User: The target is a DUF1905 domain-containing protein from Hymenobacter.

Target sequence: MESFQAEQKFEAVIEADSADGGLFVAVPFSVQEMYGTKGKLPVQTTLDGFPYRTTLAPLGDGHHGLPVPREVRRALGKTVGDTLRVALRHAPEVHVVTLPPDLAGALDAAPAARTFFETLPRPDQRDYVRWLDGAKTTEGRTQRLATTIQRLRNGQKRA

Starting minibinder: SEEEERRGRAYALQAWDIEFAQAEAKGNRDIMARLRRARRRFLAGEIDYEDFVMEIYELWKELNA

Predicted structure:
Amino acid sequence: MESFQAEQKFEAVIEADSADGGLFVAVPFSVQEMYGTKGKLPVQTTLDGFPYRTTLAPLGDGHHGLPVPREVRRALGKTVGDTLRVALRHAPEVHVVTLPPDLAGALDAAPAARTFFETLPRPDQRDYVRWLDGAKTTEGRTQRLATTIQRLRNGQKRA
Amino acid sequence: SEEEERRGRAYALQAWDIEFAQAEAKGNRDIMARLRRARRRFLAGEIDYEDFVMEIYELWKELNA
């Protein structure tokens, strides 16, 4: 039923939105026909080869635009009127690291630890979850959980 | 604006996650360490999100040179 979803490649000129001056490139195909939505579409892209994750936004005329924010434009050295090489694919909303229920509950009970955990890069969040899941006994897991919360309260990553 | 700042910070952290995964997949420990240092400086307020994205881009260029 679902067909293979290929990466879409195109070149487009950076344009300014007449309403608010935001910079974007026009998507040269119908997002509705290709992906079945008139609304926003989360995508993983490369812009001149540089990886960039964003959301295609409807332009109000049945077409979609790919936003090119200032930090991306500065990194690429590009502005309105320049050509951008785009590769994109549909990328559903990025989910947070899935937490085991006991870790989720312990973090809910320890707001400072939760705040710090949420600032950690995903690989560091993953390291804590993997360490916890690596315990061989219930007692060992309980001890690792307590240690995890204490280290997070102290602003420490796992290793 | 404050909303633009929040979106820019979120995009920069997403860009960092992607680039770190690439460096990790290639086993490039030097670039991984430099990416982590850039993130520490950004979160400490030593560089803003535009400069942070620039550092990520420069490290991406080195990784793919």

Model: Every effect on binding described here, like every structure, is computed rather than measured.

User: What does the swap W60I do to the binder?

Model: W60I is predicted to be damaging. Trp60, in the binder's third helix, lies against the target's Gly49, Phe50 and Pro51, while the variant cannot be placed reliably. Isoleucine is probably too small to cover this nonpolar patch as the broad indole ring does.

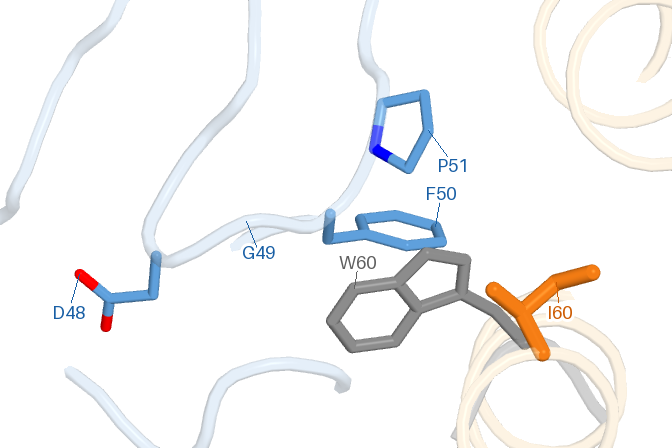
W60I on the earlier pose, with the old side chain gray, the new one orange, and target Asp48, Gly49, Phe50 and Pro51 blue. Each close-up shows one of several predicted models, with close polar atoms joined by dashes; the text follows the consensus of the predictions, so the two can differ.

User: What about D51Y, I56V and Y57L together?

Model: The combination is predicted to be damaging. In the starting binder, Asp51 grazes target Arg74, Ile56 meets target Phe50, and Tyr57 rests against target Phe50, Ala75 and Leu76. The variant has no dependable pose. Shrinking two hydrophobic side chains may loosen the fit, but no single swap can be blamed.

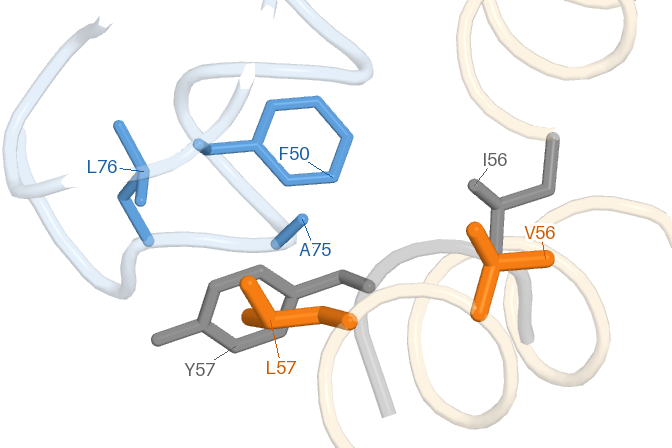
Y57L and I56V beside target Phe50, Ala75 and Leu76.

User: How does E19V fare?

Model: E19V is predicted to be strongly advantageous. Glu19, in the binder's first helix, only brushes target Pro51, whereas valine settles against it. A compact hydrocarbon side chain plausibly suits the proline ring better than a charged group that prefers water. This variant becomes the template, the design on which further swaps are made.

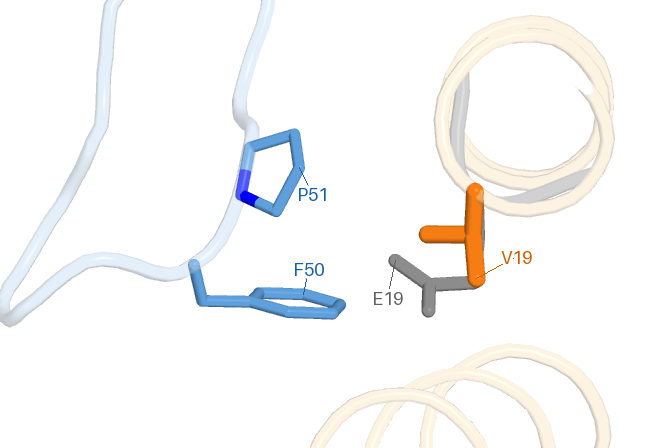
E19V next to target Phe50 and Pro51.

User: And E50K?

Model: The prediction for E50K is severely damaging. Glu50, in the binder's third helix, forms salt bridges with target Arg70 and Arg74 and touches target Glu71. With lysine, no trustworthy pose emerges, probably because a positive charge now faces two arginines.

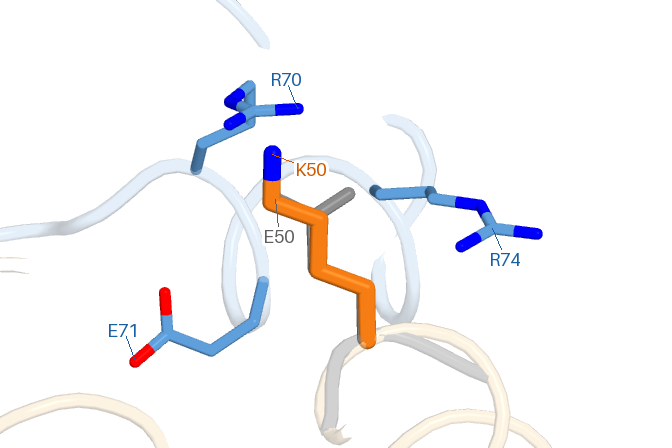
E50K on the earlier pose, with target Arg70, Glu71 and Arg74.

User: What happens with Q14I?

Model: Q14I is predicted to be tolerated, with essentially no change. Binder Gln14 skims target Arg53, and isoleucine makes fuller contact with it, but that brings no clear benefit. The template keeps glutamine.

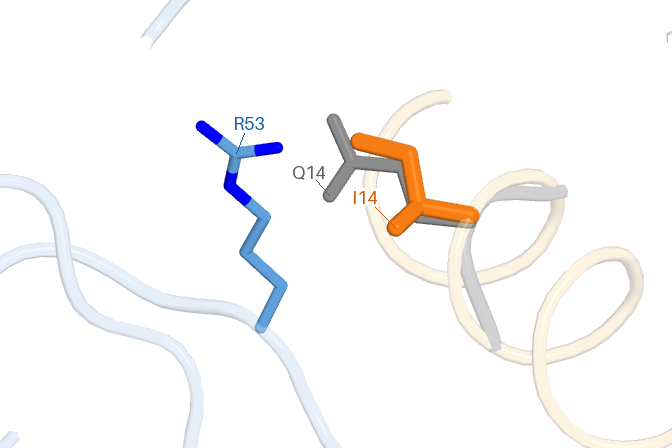
Q14I alongside target Arg53.

User: What does W60F do?

Model: W60F is predicted to be damaging. Phenylalanine still meets the target's Gly49, Phe50 and Pro51, and binder Tyr11 even gains a hydrogen bond to target Thr55. Taken with W60I, this suggests that the patch favors the full size of tryptophan, and that being aromatic or hydrophobic is not enough.

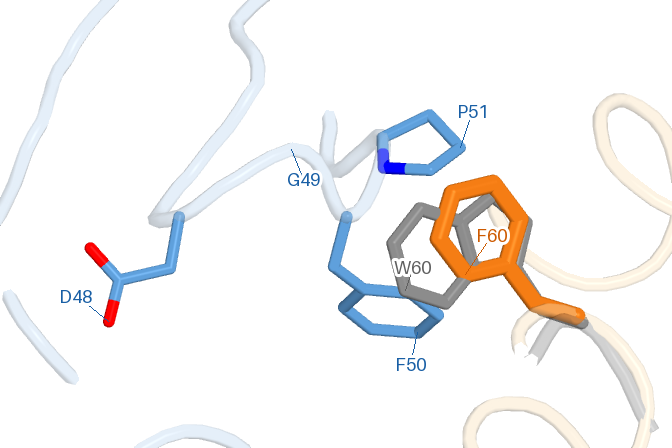
W60F with target Asp48, Gly49, Phe50 and Pro51.

User: How about D51A?

Model: D51A comes out as heavily damaging in the prediction. In the current template, binder Asp51 forms a salt bridge with target Arg74, while alanine makes no lasting contact. This second acid on the third helix therefore seems to matter in matching the target's positive charge.

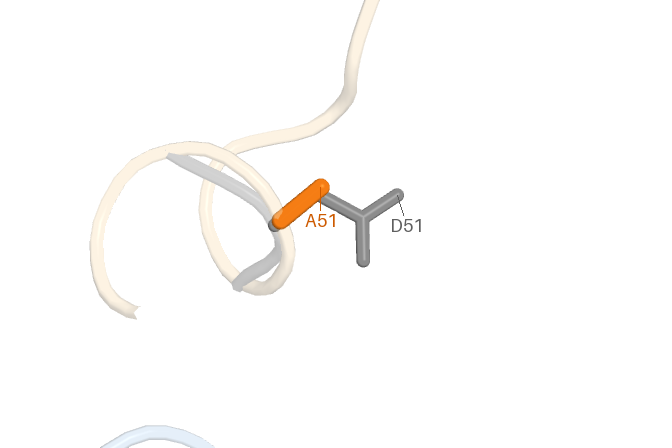
D51A, with the old binder laid onto the new pose and no target residue near enough to draw.

User: And R7P?

Model: R7P is predicted to be damaging. Neither residue holds a steady contact with the target, but the pose moves. Binder Glu24 loses its salt bridge to target Arg126, while binder Tyr11 and Gln14 pick up target Thr55 and Arg53, respectively. Proline lacks the backbone hydrogen that a helix uses for bonding, so it may distort the first helix.

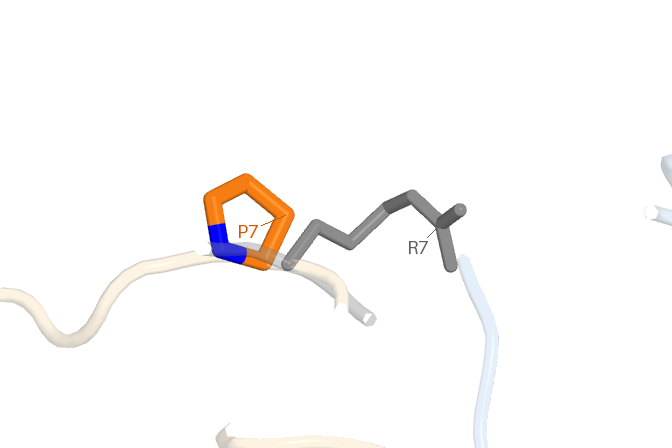
R7P, with the old binder overlaid on the new pose and no target residue in range.

User: What is the effect of E50W?

Model: A severely damaging effect is predicted for E50W. Tryptophan cannot replace the salt bridges from binder Glu50 to target Arg70 and Arg74, and the variant's placement is uncertain. Bulk appears to be no substitute for negative charge here.

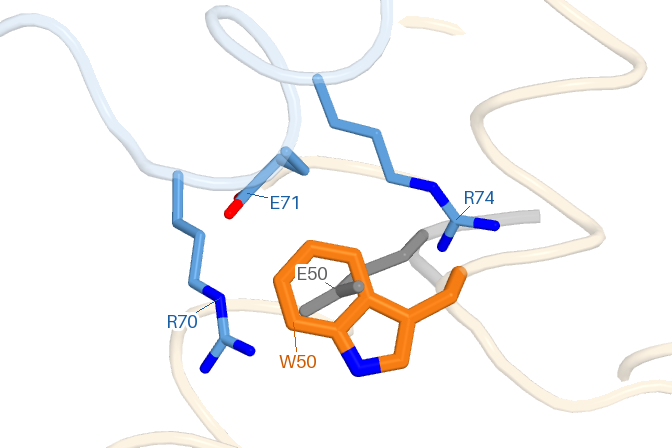
E50W near target Arg70, Glu71 and Arg74.

User: How does V19I compare with the template?

Model: V19I is predicted to be strongly damaging. Binder Val19 touches target Pro51, and isoleucine reaches target Phe50 as well. However, binder Ile56 loses its own contact with that ring, while binder Tyr49 gains a hydrogen bond to target Arg70. The extra carbon may crowd a space that valine fits well.

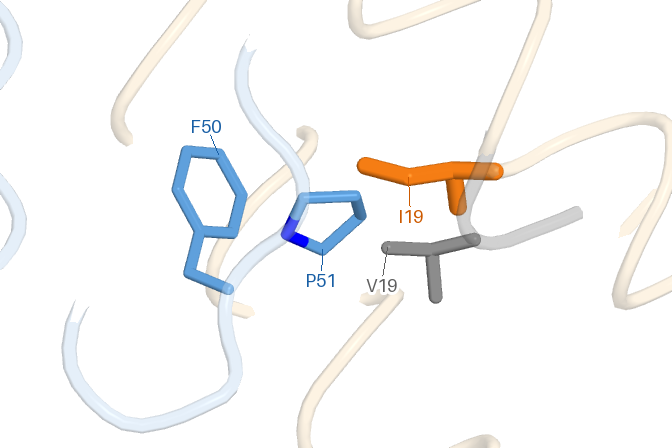
V19I beside target Phe50 and Pro51.

User: What about R36P?

Model: The prediction marks R36P as damaging. Arg36, in the binder's second helix, forms a salt bridge with target Asp124, though it also sits near the like charge of target Lys157. Proline keeps no stable contact, the pose shifts, and binder Arg39 leaves target Pro121. Both the missing charge pair and a disturbed helix could contribute.

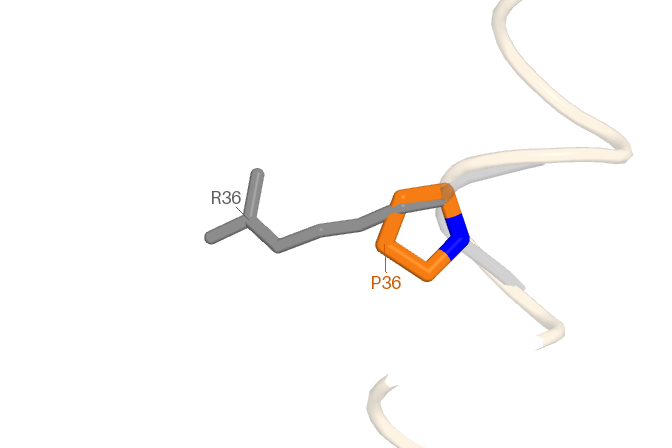
R36P, with the old binder placed on the new pose and no target residue close enough to show.

User: And E50D?

Model: E50D is predicted to be damaging. Where glutamate pairs with both target Arg70 and Arg74, aspartate pairs only with Arg70 and brings its charge close to target Glu71. The loss is smaller than with lysine or tryptophan, which suggests that charge matters most and reach adds to it.

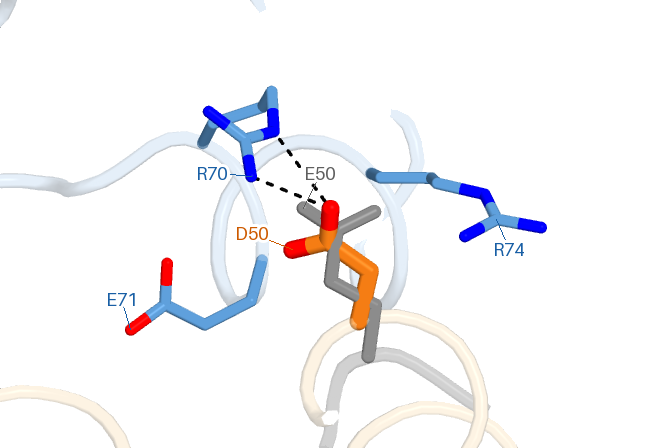
E50D with target Arg70, Glu71 and Arg74.

User: What does A15I do?

Model: A15I is predicted to be advantageous. Ala15, in the binder's first helix, has no persistent contact, but isoleucine reaches the target's Phe50 and Tyr52, probably filling a hydrophobic gap beside their rings. Binder Tyr11 also gains contact with target Pro69, and binder Gln14 lies along target Arg53 and hydrogen-bonds to its backbone. The template now carries E19V and A15I.

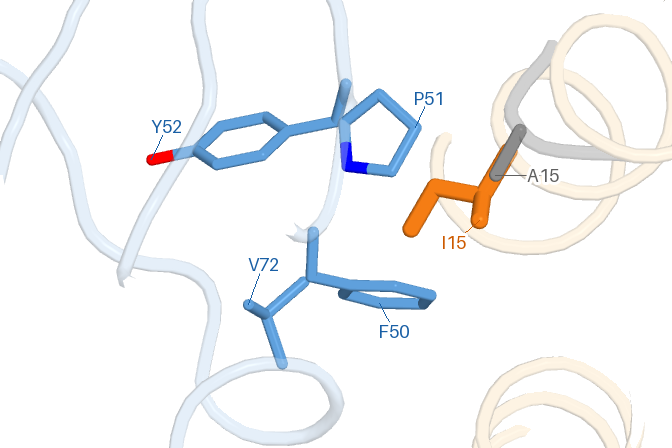
A15I among target Phe50, Pro51, Tyr52 and Val72.

User: How does R39K fare?

Model: R39K is predicted to be damaging. Binder Arg39 hydrogen-bonds to the backbone of target Thr119 and leans on target Pro121. Lysine instead bonds to the backbone of target Glu118 and Leu120 and touches Thr119. The pose changes, and binder Tyr11 trades target Tyr52, Thr54 and Pro69 for Arg53 and Thr55. Keeping the charge apparently does not preserve the geometry.

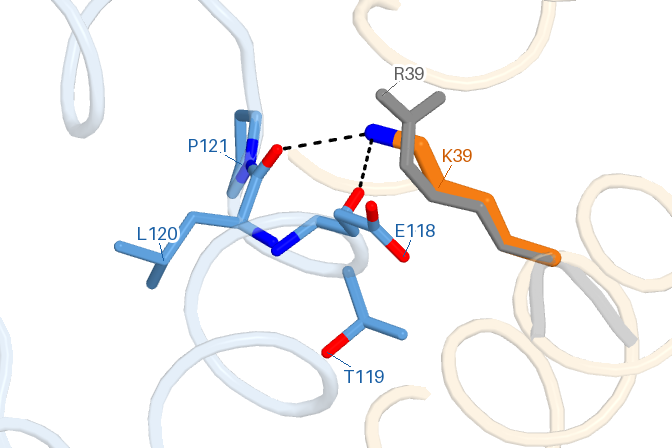
R39K by target Glu118, Thr119, Leu120 and Pro121, with the old binder laid onto the new pose.

User: What about R7K, R39P and E50I together?

Model: This variant is predicted to be severely damaging. Binder position 7 loses a faint contact with target Glu71, and binder Pro39 touches target Pro101 in place of Thr119 and Pro121. Binder Ile50 still meets target Arg70, Glu71 and Arg74, but without salt bridges. The lost acid and a proline within a helix are both plausible causes, though their effects cannot be separated.

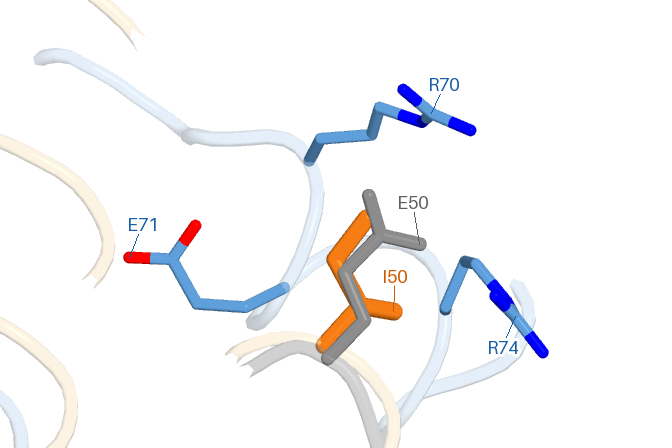
E50I by target Arg70, Glu71 and Arg74, with the old binder overlaid on the new pose.

User: And I56L?

Model: For I56L, the predicted effect is strongly damaging. Binder Ile56 sits against target Phe50, which leucine hardly reaches. Binder Tyr11 again moves from target Tyr52, Thr54 and Pro69 to Arg53 and Thr55, and binder Gln14 adds a hydrogen bond to target Arg53. Leucine and isoleucine are the same size, so the position of the branch probably decides the fit.

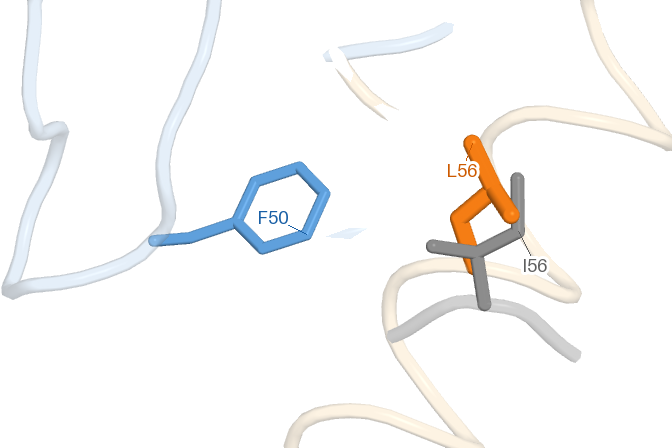
I56L next to target Phe50.

User: What happens with D17T?

Model: D17T is predicted to be heavily damaging. Binder Asp17 rests against target Arg122, whereas threonine has no steady partner. As the pose shifts, binder Leu43 meets target Ala104, but binder Tyr11 loses its packing against target Tyr52 and Thr54, and binder Gln14 loses its bond to the backbone of target Arg53. An acid near Arg122 may help orient the first helix.

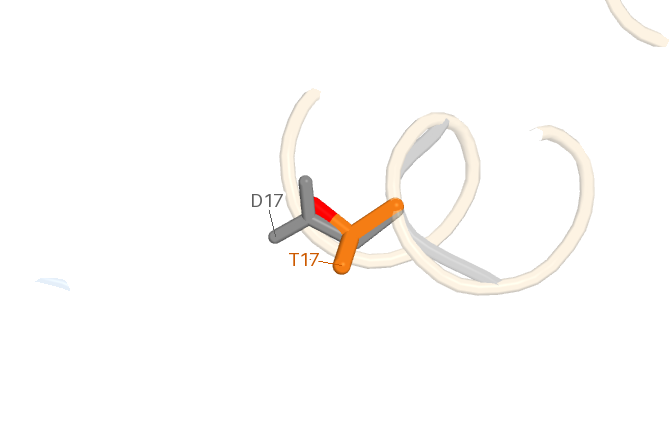
D17T, with the old binder set on the new pose and no target residue near enough to appear.

User: How do Y11L, F20M and E50D fare together?

Model: Together they are predicted to be advantageous, and all three enter the template. Binder Leu11 keeps tyrosine's contacts with target Tyr52 and Pro69, gives up Thr54 and adds Glu71. Binder Met20 loses the contact that phenylalanine makes with target Pro123. Binder Asp50 keeps the salt bridge to target Arg70 and sits near the like charge of Glu71, while its link to Arg74 becomes a backbone hydrogen bond.

The pose also shifts. Binder Arg7 forms a salt bridge with target Glu71, although binder Glu4 approaches that same acid. Binder Trp16 leaves target Pro121, and binder Arg36 leaves target Asp124 and Lys157. E50D alone is predicted to be damaging on an earlier template, so the other swaps or the new pose may compensate, but none can take sole credit.

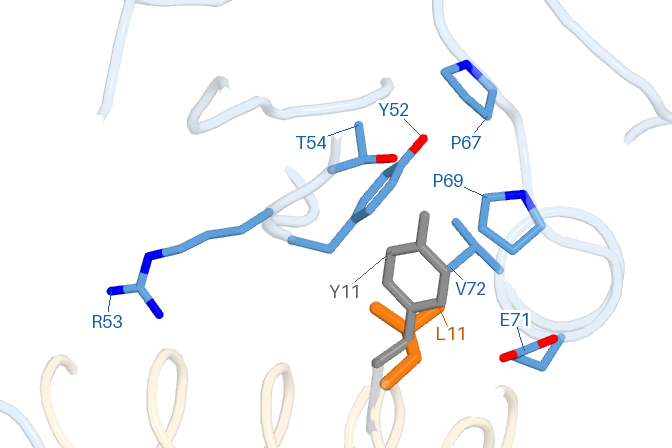
Y11L among target Tyr52, Arg53, Thr54, Pro67, Pro69, Glu71 and Val72.

User: What does E24D do?

Model: E24D is predicted to be tolerated, leaving things about level. In this pose, neither acid at binder position 24 stays in touch with the target, which probably explains why length matters little. The template keeps glutamate.

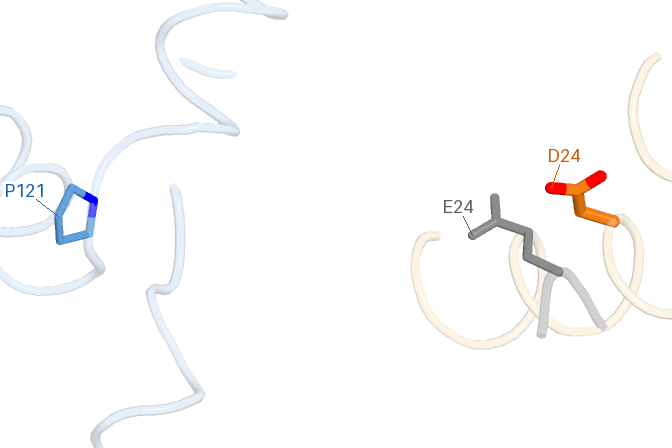
E24D with target Pro121.

User: Which design ranks best overall?

Model: The template carrying Y11L, A15I, E19V, F20M and E50D does. It is predicted to bind far better than the starting design, and its interface is modelled with confidence.

Its sequence is: SEEEERRGRALALQIWDIVMAQAEAKGNRDIMARLRRARRRFLAGEIDYDDFVMEIYELWKELNA

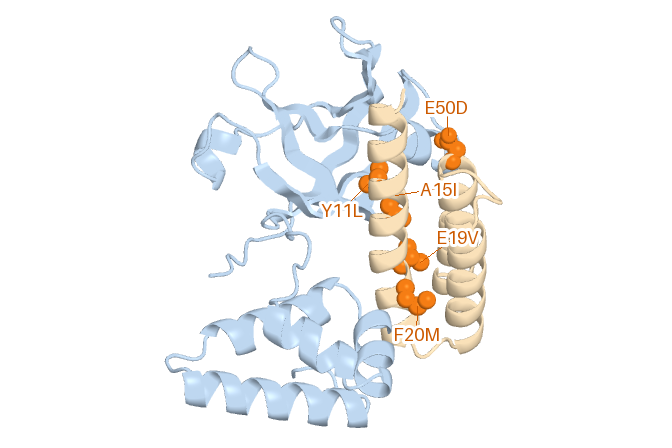
The whole complex, with the target pale blue, the binder pale orange, and side chains that differ from the start as orange spheres.

User: What does this target want from a binder?

Model: The predictions favor a closely fitted hydrophobic surface around the target's Phe50, Pro51 and Tyr52. The binder's first helix supplies Leu11, Ile15 and Ile18, with Gln14 bonding to the backbone of target Arg53. Its third helix supplies Val53, Ile56, Tyr57 and Trp60, with Met54 and Tyr57 extending onto the target helix around Ala75. Shape appears to count: the favored choices are tryptophan at 60, isoleucine at 15 and 56, and valine at 19, even though Val19 is not among the best design's direct contacts.

They also favor acids at binder positions 50 and 51, facing target Arg70 and Arg74, and the best design pairs binder Arg7 with target Glu71. Its pose does without the earlier contacts around target Pro121, although swaps at binder positions 17, 36 and 39 are predicted to be damaging while those contacts are in use.

The predictions argue against removing or reversing the charge at binder positions 50 and 51, shrinking Trp60, enlarging Val19, moving the branch of Ile56, or putting proline into the helices.